Designing a nanobody against a DUF4375 protein

The target is a DUF4375 domain-containing protein from Bacillales, possibly just one domain of it: MTNEDYESVVQNATKFSDMSLPVWHLEITGKCLCELSNFDLIRCIRQDVFTDLATFEIIERIDEQNTPFYADIDSMELMEKLSSVNSDILSAYKSKLDKMIENVETNGLIDLADIWMFDEQKETYQGYINIIKSKIH

The starting nanobody, numbered sequentially like the target: QVQLVESGGGLVQPRGSLRLSCAASGFTVGIAFMSWYRQAPGKEREMVSTIFSHSDRPNYSDSVKGRFTISRDNAKNTVYLHMNSLKPEDTAVYYCNARSRKLNPWGQGTQVTVSS

Backbone model:
């Protein structure tokens, strides 16, 4: 983790920790999906606010980023949080998740073989995918 | 032009029923996260019910579970809130909202008054 990466993580955490749940909830209610940050979506899942909507948008963003796993910490965090969603919500998106996973595994895993990435990051990401697979069959 | 128009509000006795309608134009309700909110005088706006076609899952606040039902008619591009067993606490202006990746329109609201 570079100093810039560390400072970004600390800065984002401080921003979210300053906003109470009721105030934050009101603020995000005024936004369309594209205006919600990845941290807003993660918080939605964590605090069970608009969970179905956040689950849908997280799947869309992962599928839109169906490129090699560069050191995109936000993409890793999105997949982690998606894997934590309740199985009955995930199962409602089974067809969409199957398509996303196929795209990630077919293109992302092949492209990872052609680019520099730590084996631990690949293993962790696949672990989240495996959790999702176990929840939706 | 993107627009939501609520209708069906009115004065009703306790334990009565009402059906609210939210007619959409300029976009398709079948691809949006559709919500009903309500706001009583002097209180914050609160979510009542949601329906999202991508998951086909309705959701309800605890205060209305079992009494209210949300439904969608794609052919009429309209979302309904079927309200049963109404209580004075349900008195509020009811607002329809739609959310998609680029849209977040609100209707002007429809008044529901349950006599005490």
């Amino acid at each position: 983790m570079t100093n810039e990466d560390y400072e970004s993580v600390v800065q984002n955490a401080t921003k979210f920790s300053d906003m109470s749940l009721p105030v934050w909830h009101l603020e995000i209610t005024g936004k369309c999906l594209c205006e919600l940050s990845n941290f807003d979506l993660i918080r939605c899942i964590r605090q069970d606010v608009f969970t179905d909507l956040a689950t849908f948008e997280i799947i869309e963003r992962i599928d839109e980023q169906n490129t090699p796993f560069y050191a995109d910490i936000d993409s890793m965090e999105l997949m982690e949080k998606l894997s934590s969603v309740n199985s009955d919500i995930l199962s409602a998106y089974k067809s969409k998740l199957d398509k996303m996973i196929e795209n990630v595994e077919t293109n992302g895993l092949i492209d990872l073989a052609d680019i520099w990435m730590f084996d631990e990051q690949k293993e962790t990401y696949q672990g989240y995918i495996n959790i999702i697979k176990s929840k939706i069959h | 032009q993107v627009q939501l128009v609520e209708s069906g509000g009115g004065l009703v006795q306790p334990r009565g029923s009402l059906r609210l309608s939210c007619a959409a134009s300029g976009f398709t309700v079948g691809i949006a996260f559709m919500s009903w909110y309500r706001q009583a005088p002097g209180k914050e706006r609160e979510m009542v019910s949601t329906i999202f076609s991508h998951s086909d899952r309705p959701n309800y606040s605890d205060s209305v579970k079992g009494r209210f039902t949300i439904s969608r008619d794609n052919a009429k591009n309209t979302v309904y809130l079927h309200m049963n067993s109404l209580k004075p606490e349900d008195t509020a202006v009811y607002y329809c909202n739609a959310r998609s990746r680029k849209l977040n329109p609100w209707g002007q609201g429809t008044q529901v008054t349950v006599s005490s």

All structures and binding changes here are computer predictions, not laboratory observations.

Round 1 combines F33D, R57H, L103Y and N104D. The binder's F33 rests on target F50 and L53, R57 forms a salt bridge with target D52 and touches A92, L103 grazes target C32, and N104 hydrogen-bonds to the target backbone at T29 and G30. True or false: these replacements change predicted binding very little.

Result: False; predicted binding deteriorates sharply, and no reliable bound arrangement emerges. Burying charge and losing a salt bridge could both be costly, but their effects cannot be separated. The starting sequence remains the working design.

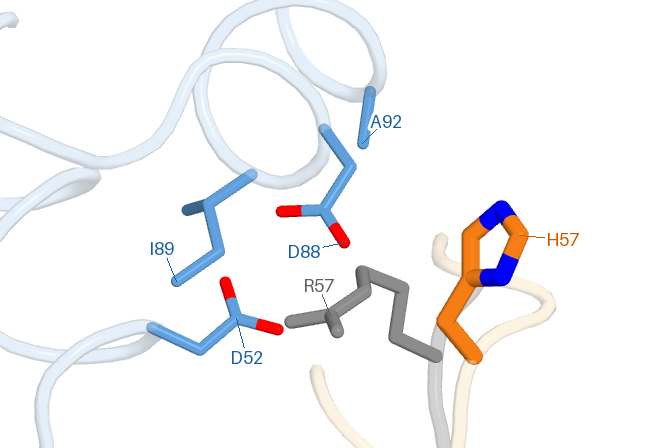
R57H overlaid on the earlier pose near target D52 and A92, with the old side chain gray, the new one orange and the target blue. Here and below, any dashes link polar atoms that lie close in one sampled model; the text goes by what most predictions agree on, which may be fewer bonds.

Round 2 tries N104Q alone. Besides its backbone hydrogen bonds, this CDR3 asparagine lies against target K31 and C32. What does the replacement do to predicted binding?

Result: It weakens it, leaving the binder's placement uncertain. Glutamine keeps the amide but adds a carbon, which probably puts that group out of register with the target backbone. N104 stays.

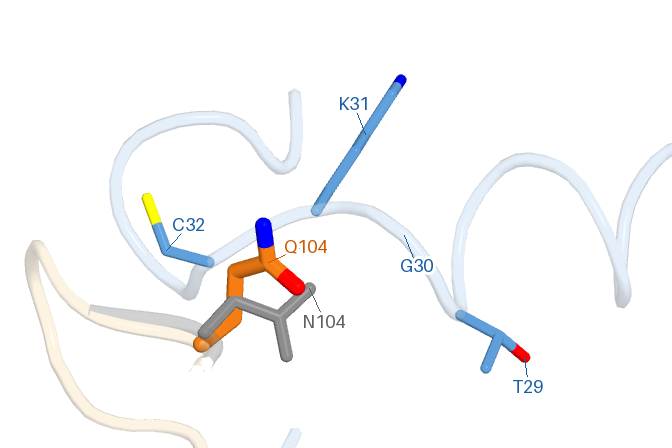
N104Q beside target T29, G30, K31 and C32.

Round 3 makes N104Y, putting a ring in place of the amide that bonds to target T29 and G30. Is the binder predicted to be stickier?

Result: No, far less sticky, with no dependable model of the complex. Together with glutamine, this suggests a site that suits a short polar side chain. N104 stays.

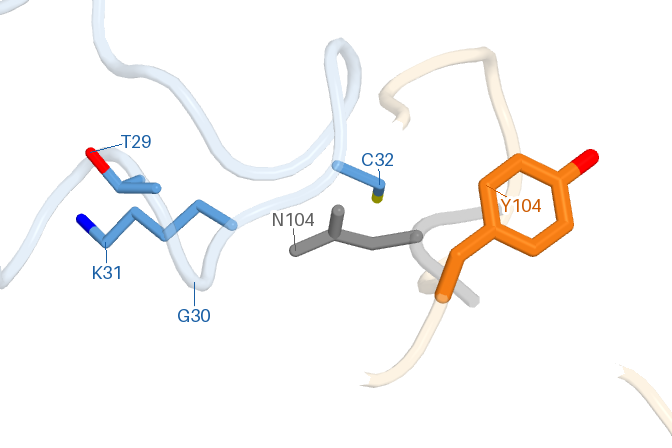
N104Y beside target T29 through C32.

Round 4 makes F33R in CDR1, where the phenylalanine meets target F50 and L53. Before this goes on the order sheet, is it expected to hurt binding?

Result: Yes, predicted binding suffers badly, and the model cannot place the binder with confidence. A flexible, charged arginine is probably a poor partner for these hydrophobic residues. F33 stays.

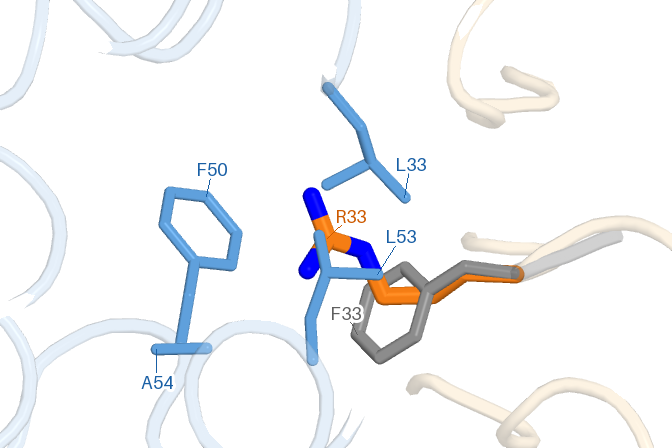
F33R overlaid on the earlier pose near target F50 and L53.

Round 5 makes H54F in CDR2, where the histidine leans on target F56. True or false: this variant is predicted to bind less tightly than the working design.

Result: False; it is predicted to bind more tightly. The new ring touches the same F56, so the gain plausibly comes from a larger, less polar surface against that aromatic partner. H54F enters the working design.

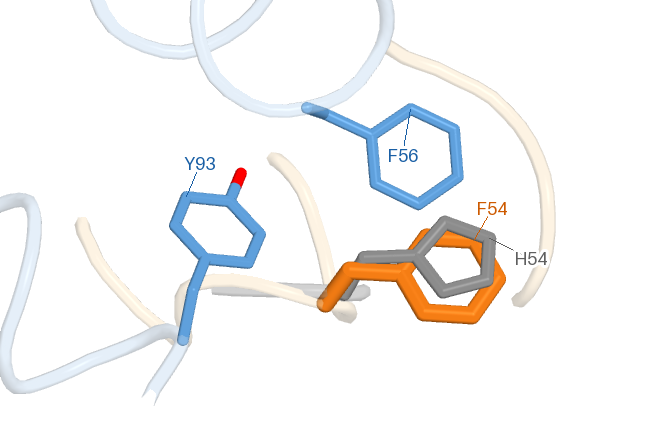
H54F with target F56 and Y93.

Round 6 combines F33L, S55L, R99D and N104D. The binder's F33 covers target F50 and L53, while S55 hydrogen-bonds to target D52 and touches Y93. R99 bonds to the target backbone at I28 and K31, and N104 at T29 and G30. True or false: predicted binding changes very little.

Result: False; it falls steeply, and no credible complex forms in the model. Aspartate cannot ordinarily donate hydrogen bonds as arginine and asparagine do, although the two leucines may also contribute. None is kept.

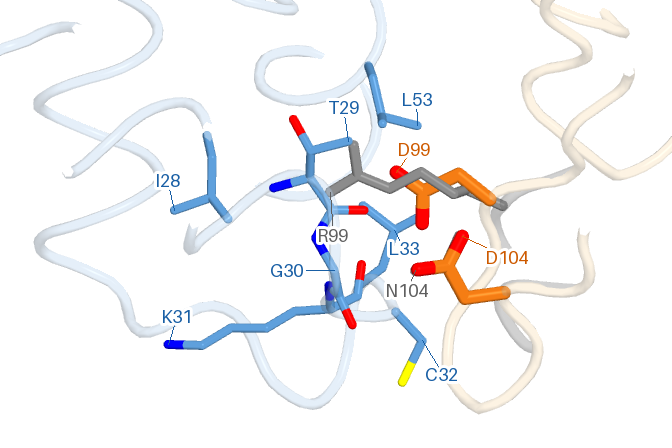
R99D and N104D overlaid on the earlier pose along target I28 through L33.

Round 7 makes F52M, replacing a CDR2 ring that sits against target L53 and F56. What does this do to predicted binding?

Result: Nothing notable; it holds steady. Methionine meets target D52, A92 and Y93 instead. The binder's F33 trades target F50 for D52 and F56, R101 gains target F56, and S55 loses its contacts with target D52 and Y93. These gains and losses seem to balance, and the working design keeps F52.

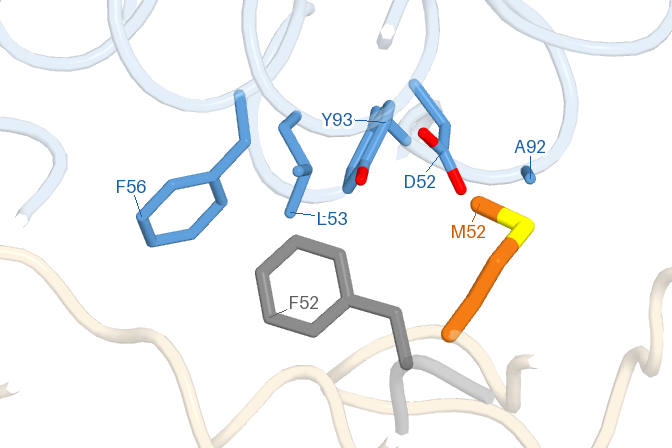
F52M among target D52, L53, F56, A92 and Y93.

Round 8 tries F33Q at the ring touching target F50 and L53. Does the model make this binder stickier?

Result: No, less sticky, and its position on the target becomes unclear. Glutamine is uncharged, so losing the broad nonpolar ring appears costly even without adding charge. F33 stays.

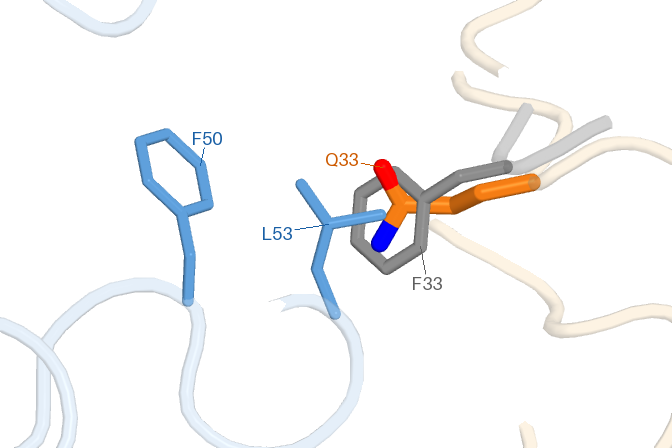
F33Q near target F50 and L53.

Round 9 combines R57W, R101Y, K102R and L103R. The binder's R101 forms salt bridges with target E57 and E64, touches L33 and bonds backbone to backbone with C34. R57 now only skims target D52, D88, I89 and A92, while K102 and L103 brush target C32. Before ordering, should we expect binding to suffer?

Result: Yes, the predicted loss is large, with no trustworthy arrangement. Removing the charge that faces the target's glutamates is one plausible cause among several. All are dropped.

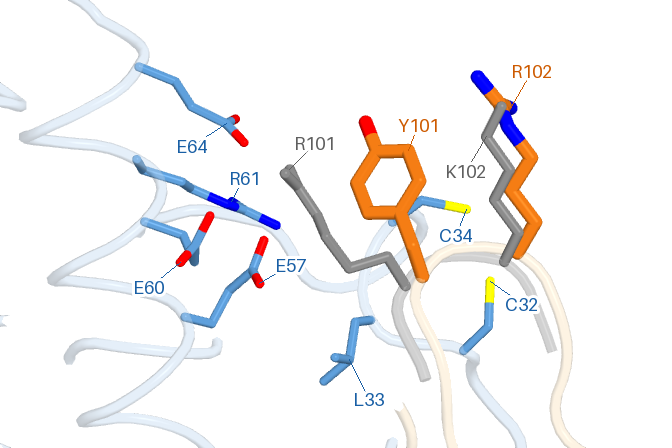
R101Y and K102R near target C32, C34, E57 and E64.

Round 10 combines F54Y, S100Y, R101S and N104G. The binder's F54 touches target F56, S100 shares a backbone hydrogen bond with target L33, R101 pairs with target E57 and E64, and N104 bonds to target T29 and G30. True or false: predicted binding is weaker than the working design's.

Result: True, much weaker, and the complex is unresolved. Serine and glycine remove side-chain salt bridges and hydrogen bonds, which may suffice to explain the loss. The tyrosines cannot be judged separately, and nothing carries forward.

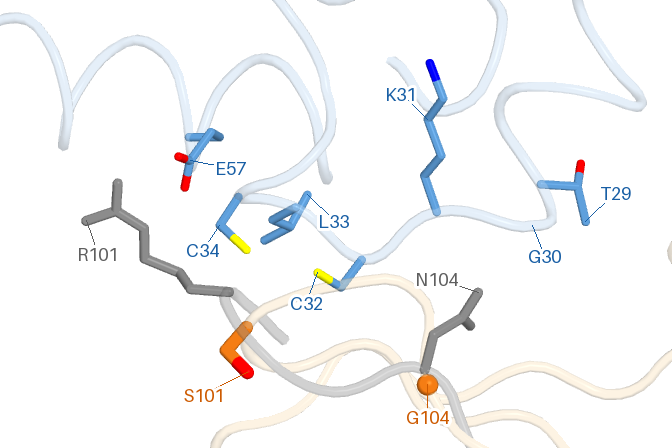
R101S and N104G overlaid on the earlier pose near target T29, G30, C34 and E57.

Round 11 pairs R57N with R99E. The binder's R57 lightly touches the region around target D52 and A92, and R99 hydrogen-bonds to the target backbone at I28 and K31. True or false: predicted binding barely changes.

Result: False; it deteriorates greatly, with no convincing placement. Glutamate would likely repel the backbone oxygens to which arginine can donate hydrogen bonds, though this pair does not isolate that effect. Neither is kept.

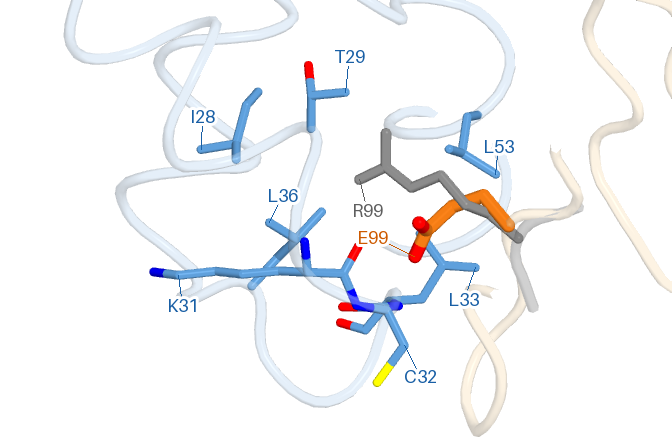
R99E overlaid on the earlier pose near target I28, T29 and K31.

Round 12 makes F33Y, adding a hydroxyl to the ring against target F50 and L53. What happens to predicted binding?

Result: It stays about level. Tyrosine keeps both contacts, suggesting that the aromatic ring matters and the hydroxyl is simply tolerated. The working design retains F33.

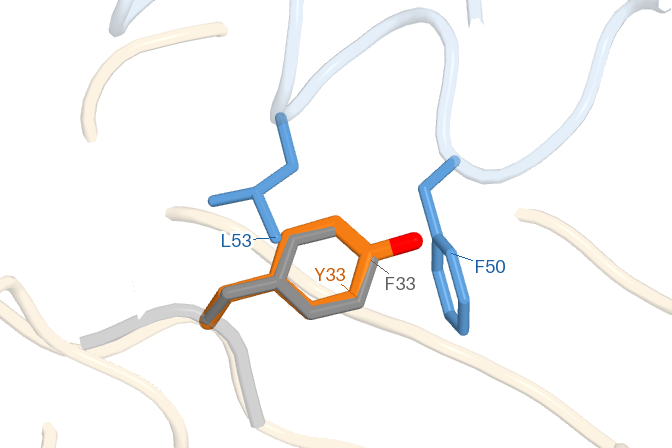
F33Y against target F50 and L53.

Round 13 tries R99S alone, shortening the CDR3 side chain that bonds to the target backbone at I28 and K31. Is this binder predicted to be stickier?

Result: No, far less sticky, and the model settles on no reliable complex. Serine probably cannot span the gap. Arginine's reach and hydrogen-bond donors appear important, which also fits the losses in rounds 6 and 11. R99 stays.

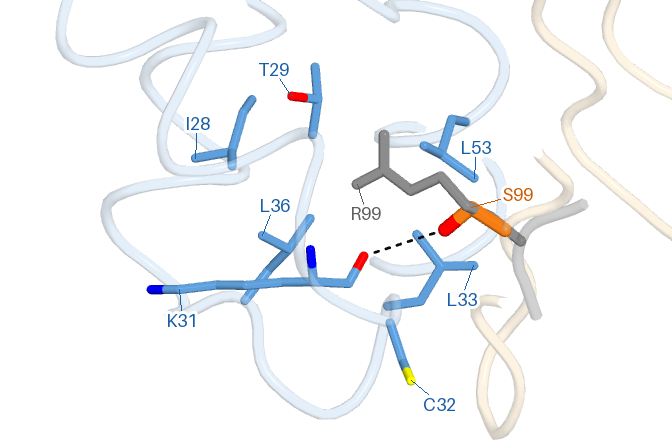
R99S near target I28, T29 and K31.

Round 14 makes R101K. The arginine touches target L33, bonds to the C34 backbone and pairs with E57 and E64, but also lies near the target's positive R61. Before it joins the order, is it expected to hurt binding?

Result: No, it is predicted to help. Lysine keeps the C34 backbone bond and the E57 salt bridge, gives up L33 and E64, and no longer sits close to R61. Relief from like-charge repulsion may outweigh the lost contacts. R101K joins the working design.

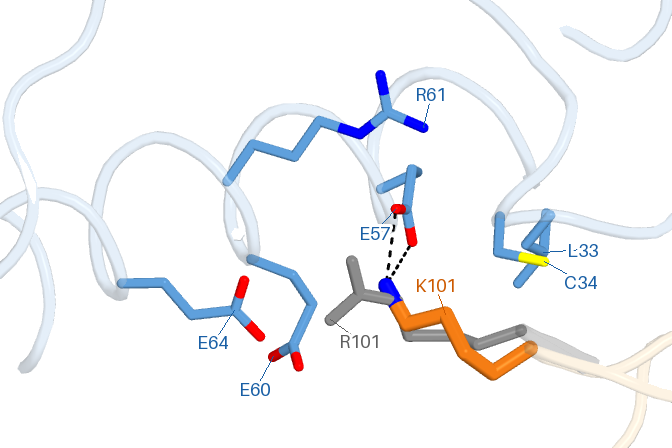
R101K among target C34, E57, R61 and E64.

Round 15 combines I31E, S53A, P58A and L103I. The binder's I31, S53 and P58 have no consistent target contact, and L103 just brushes target C32. True or false: this variant is predicted to bind less tightly.

Result: False; predicted binding tightens. The backbone of binder A53 now hydrogen-bonds to target Y93, while E31 and A58 remain out of steady contact and I103 still grazes target C32. The binder's F33 shifts from target F50 to D52 and F56, F52 exchanges target L53 for Y93, and framework Y37 loses target T29. The loops may be seating differently, but no single replacement earns the credit. All four carry forward.

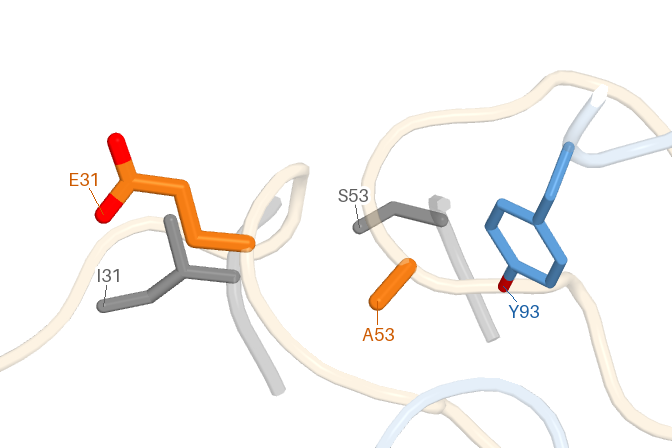
S53A and I31E, shown with target Y93.

Round 16 combines F33I, F54Q, R57K and N104Y. The binder's F33 now meets target D52, L53 and F56, F54 touches target F56, and R57 rests on target D88 and A92. N104 bonds to the target backbone at T29 and K31. True or false: predicted binding changes very little.

Result: False; it drops heavily, leaving no dependable structure. N104Y was already damaging alone, and removing both rings beside target F56 may add to the loss. All are discarded.

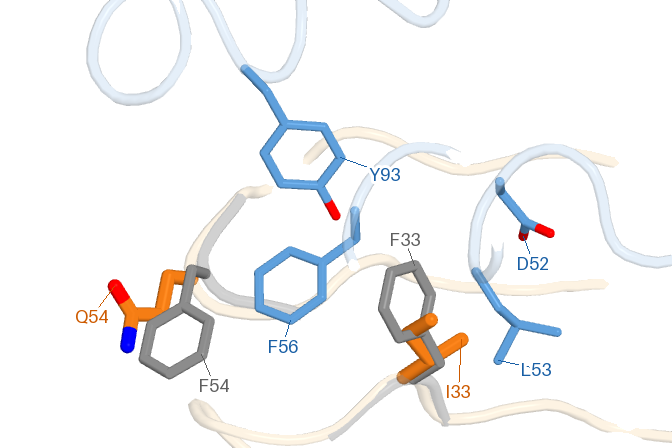
F33I and F54Q overlaid on the earlier pose near target D52, L53, F56 and Y93.

Round 17 combines F33V, A53S, K101R and K102N. The binder's F33 lies against target D52, L53 and F56, A53 bonds through its backbone to target Y93, K101 engages target C34 and E57, and K102 skims target C32 and C34. What do these do to predicted binding?

Result: They weaken it greatly, and the placement is uncertain. A53S and K101R restore residues found in earlier, well-defined complexes, so suspicion falls more on the small valine, although K102N is not cleared. None is kept.

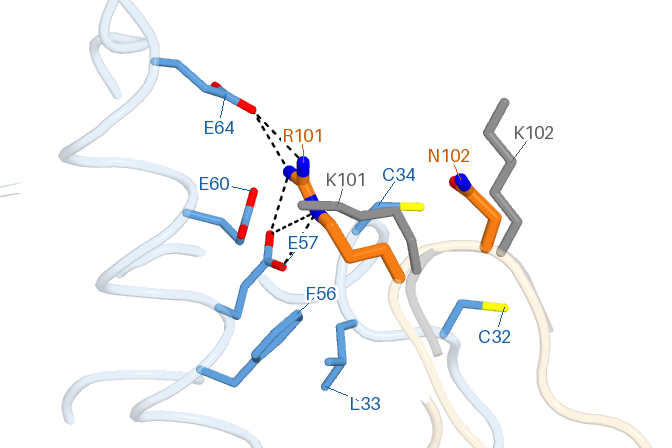
K101R and K102N near target C32, C34, E57 and E64.

Round 18 pairs F52Y with R57N. The binder's F52 touches target D52, A92 and Y93, and R57 touches target D88 and A92. Is the binder predicted to become stickier?

Result: Yes, stickier. Y52 keeps the same partners, N57 retains only target A92, and the binder's N59 gains a hydrogen bond to target D52. A shorter side chain at 57 might make room for that bond, or the tyrosine might adjust the loop; the pair cannot tell us which. Both are kept.

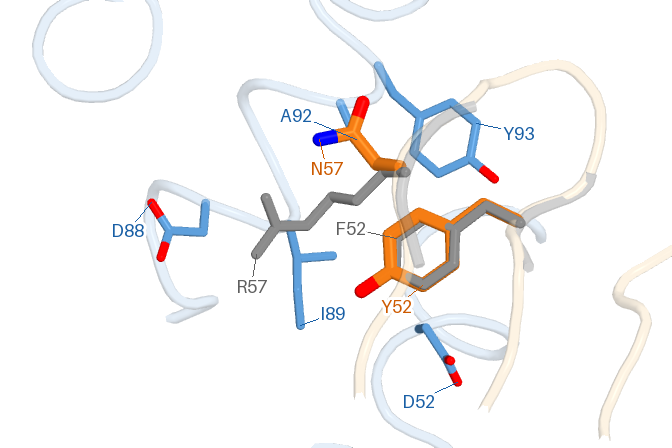
F52Y and R57N among target D52, D88, A92 and Y93.

The best design carries I31E, F52Y, S53A, H54F, R57N, P58A, R101K and L103I, and is predicted to bind far better than the start, with a confidently modelled interface: QVQLVESGGGLVQPRGSLRLSCAASGFTVGEAFMSWYRQAPGKEREMVSTIYAFSDNANYSDSVKGRFTISRDNAKNTVYLHMNSLKPEDTAVYYCNARSKKINPWGQGTQVTVSS

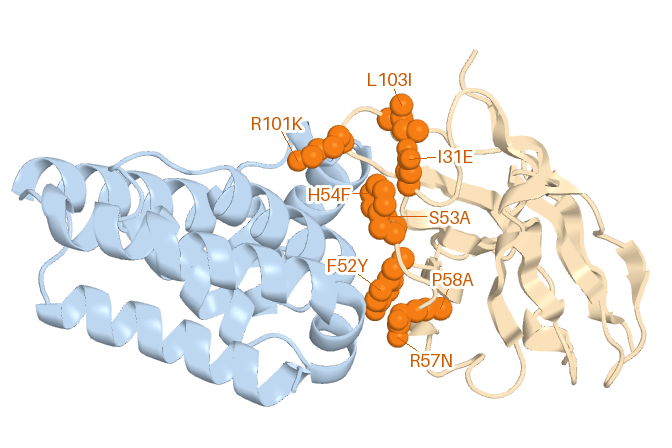
The final complex, with the target pale blue, the binder pale orange and side chains that differ from the start as orange spheres.

Along the target's I28 to C34 stretch, the predictions favor backbone hydrogen bonding from CDR3. They favor a long arginine at binder position 99 and a short asparagine at 104, with the backbones of 100 and 101 paired to target L33 and C34. At 101, they prefer lysine, which reaches target E57 without crowding R61.

Over the target's helical surface around L53, F56 and Y93, they favor aromatic side chains: phenylalanine or tyrosine at binder position 33, and phenylalanine over histidine at 54. Position 52 accepts methionine too, and 57 need not be charged. Y52, A53 and N57 belong to the best design, but each arrived in company. The clearest things to avoid are arginine or glutamine at 33, a short side chain at 99 and a larger one at 104. Acidic residues at 99 or 104 and smaller aliphatic ones at 33 also look unfavorable, though only in combinations.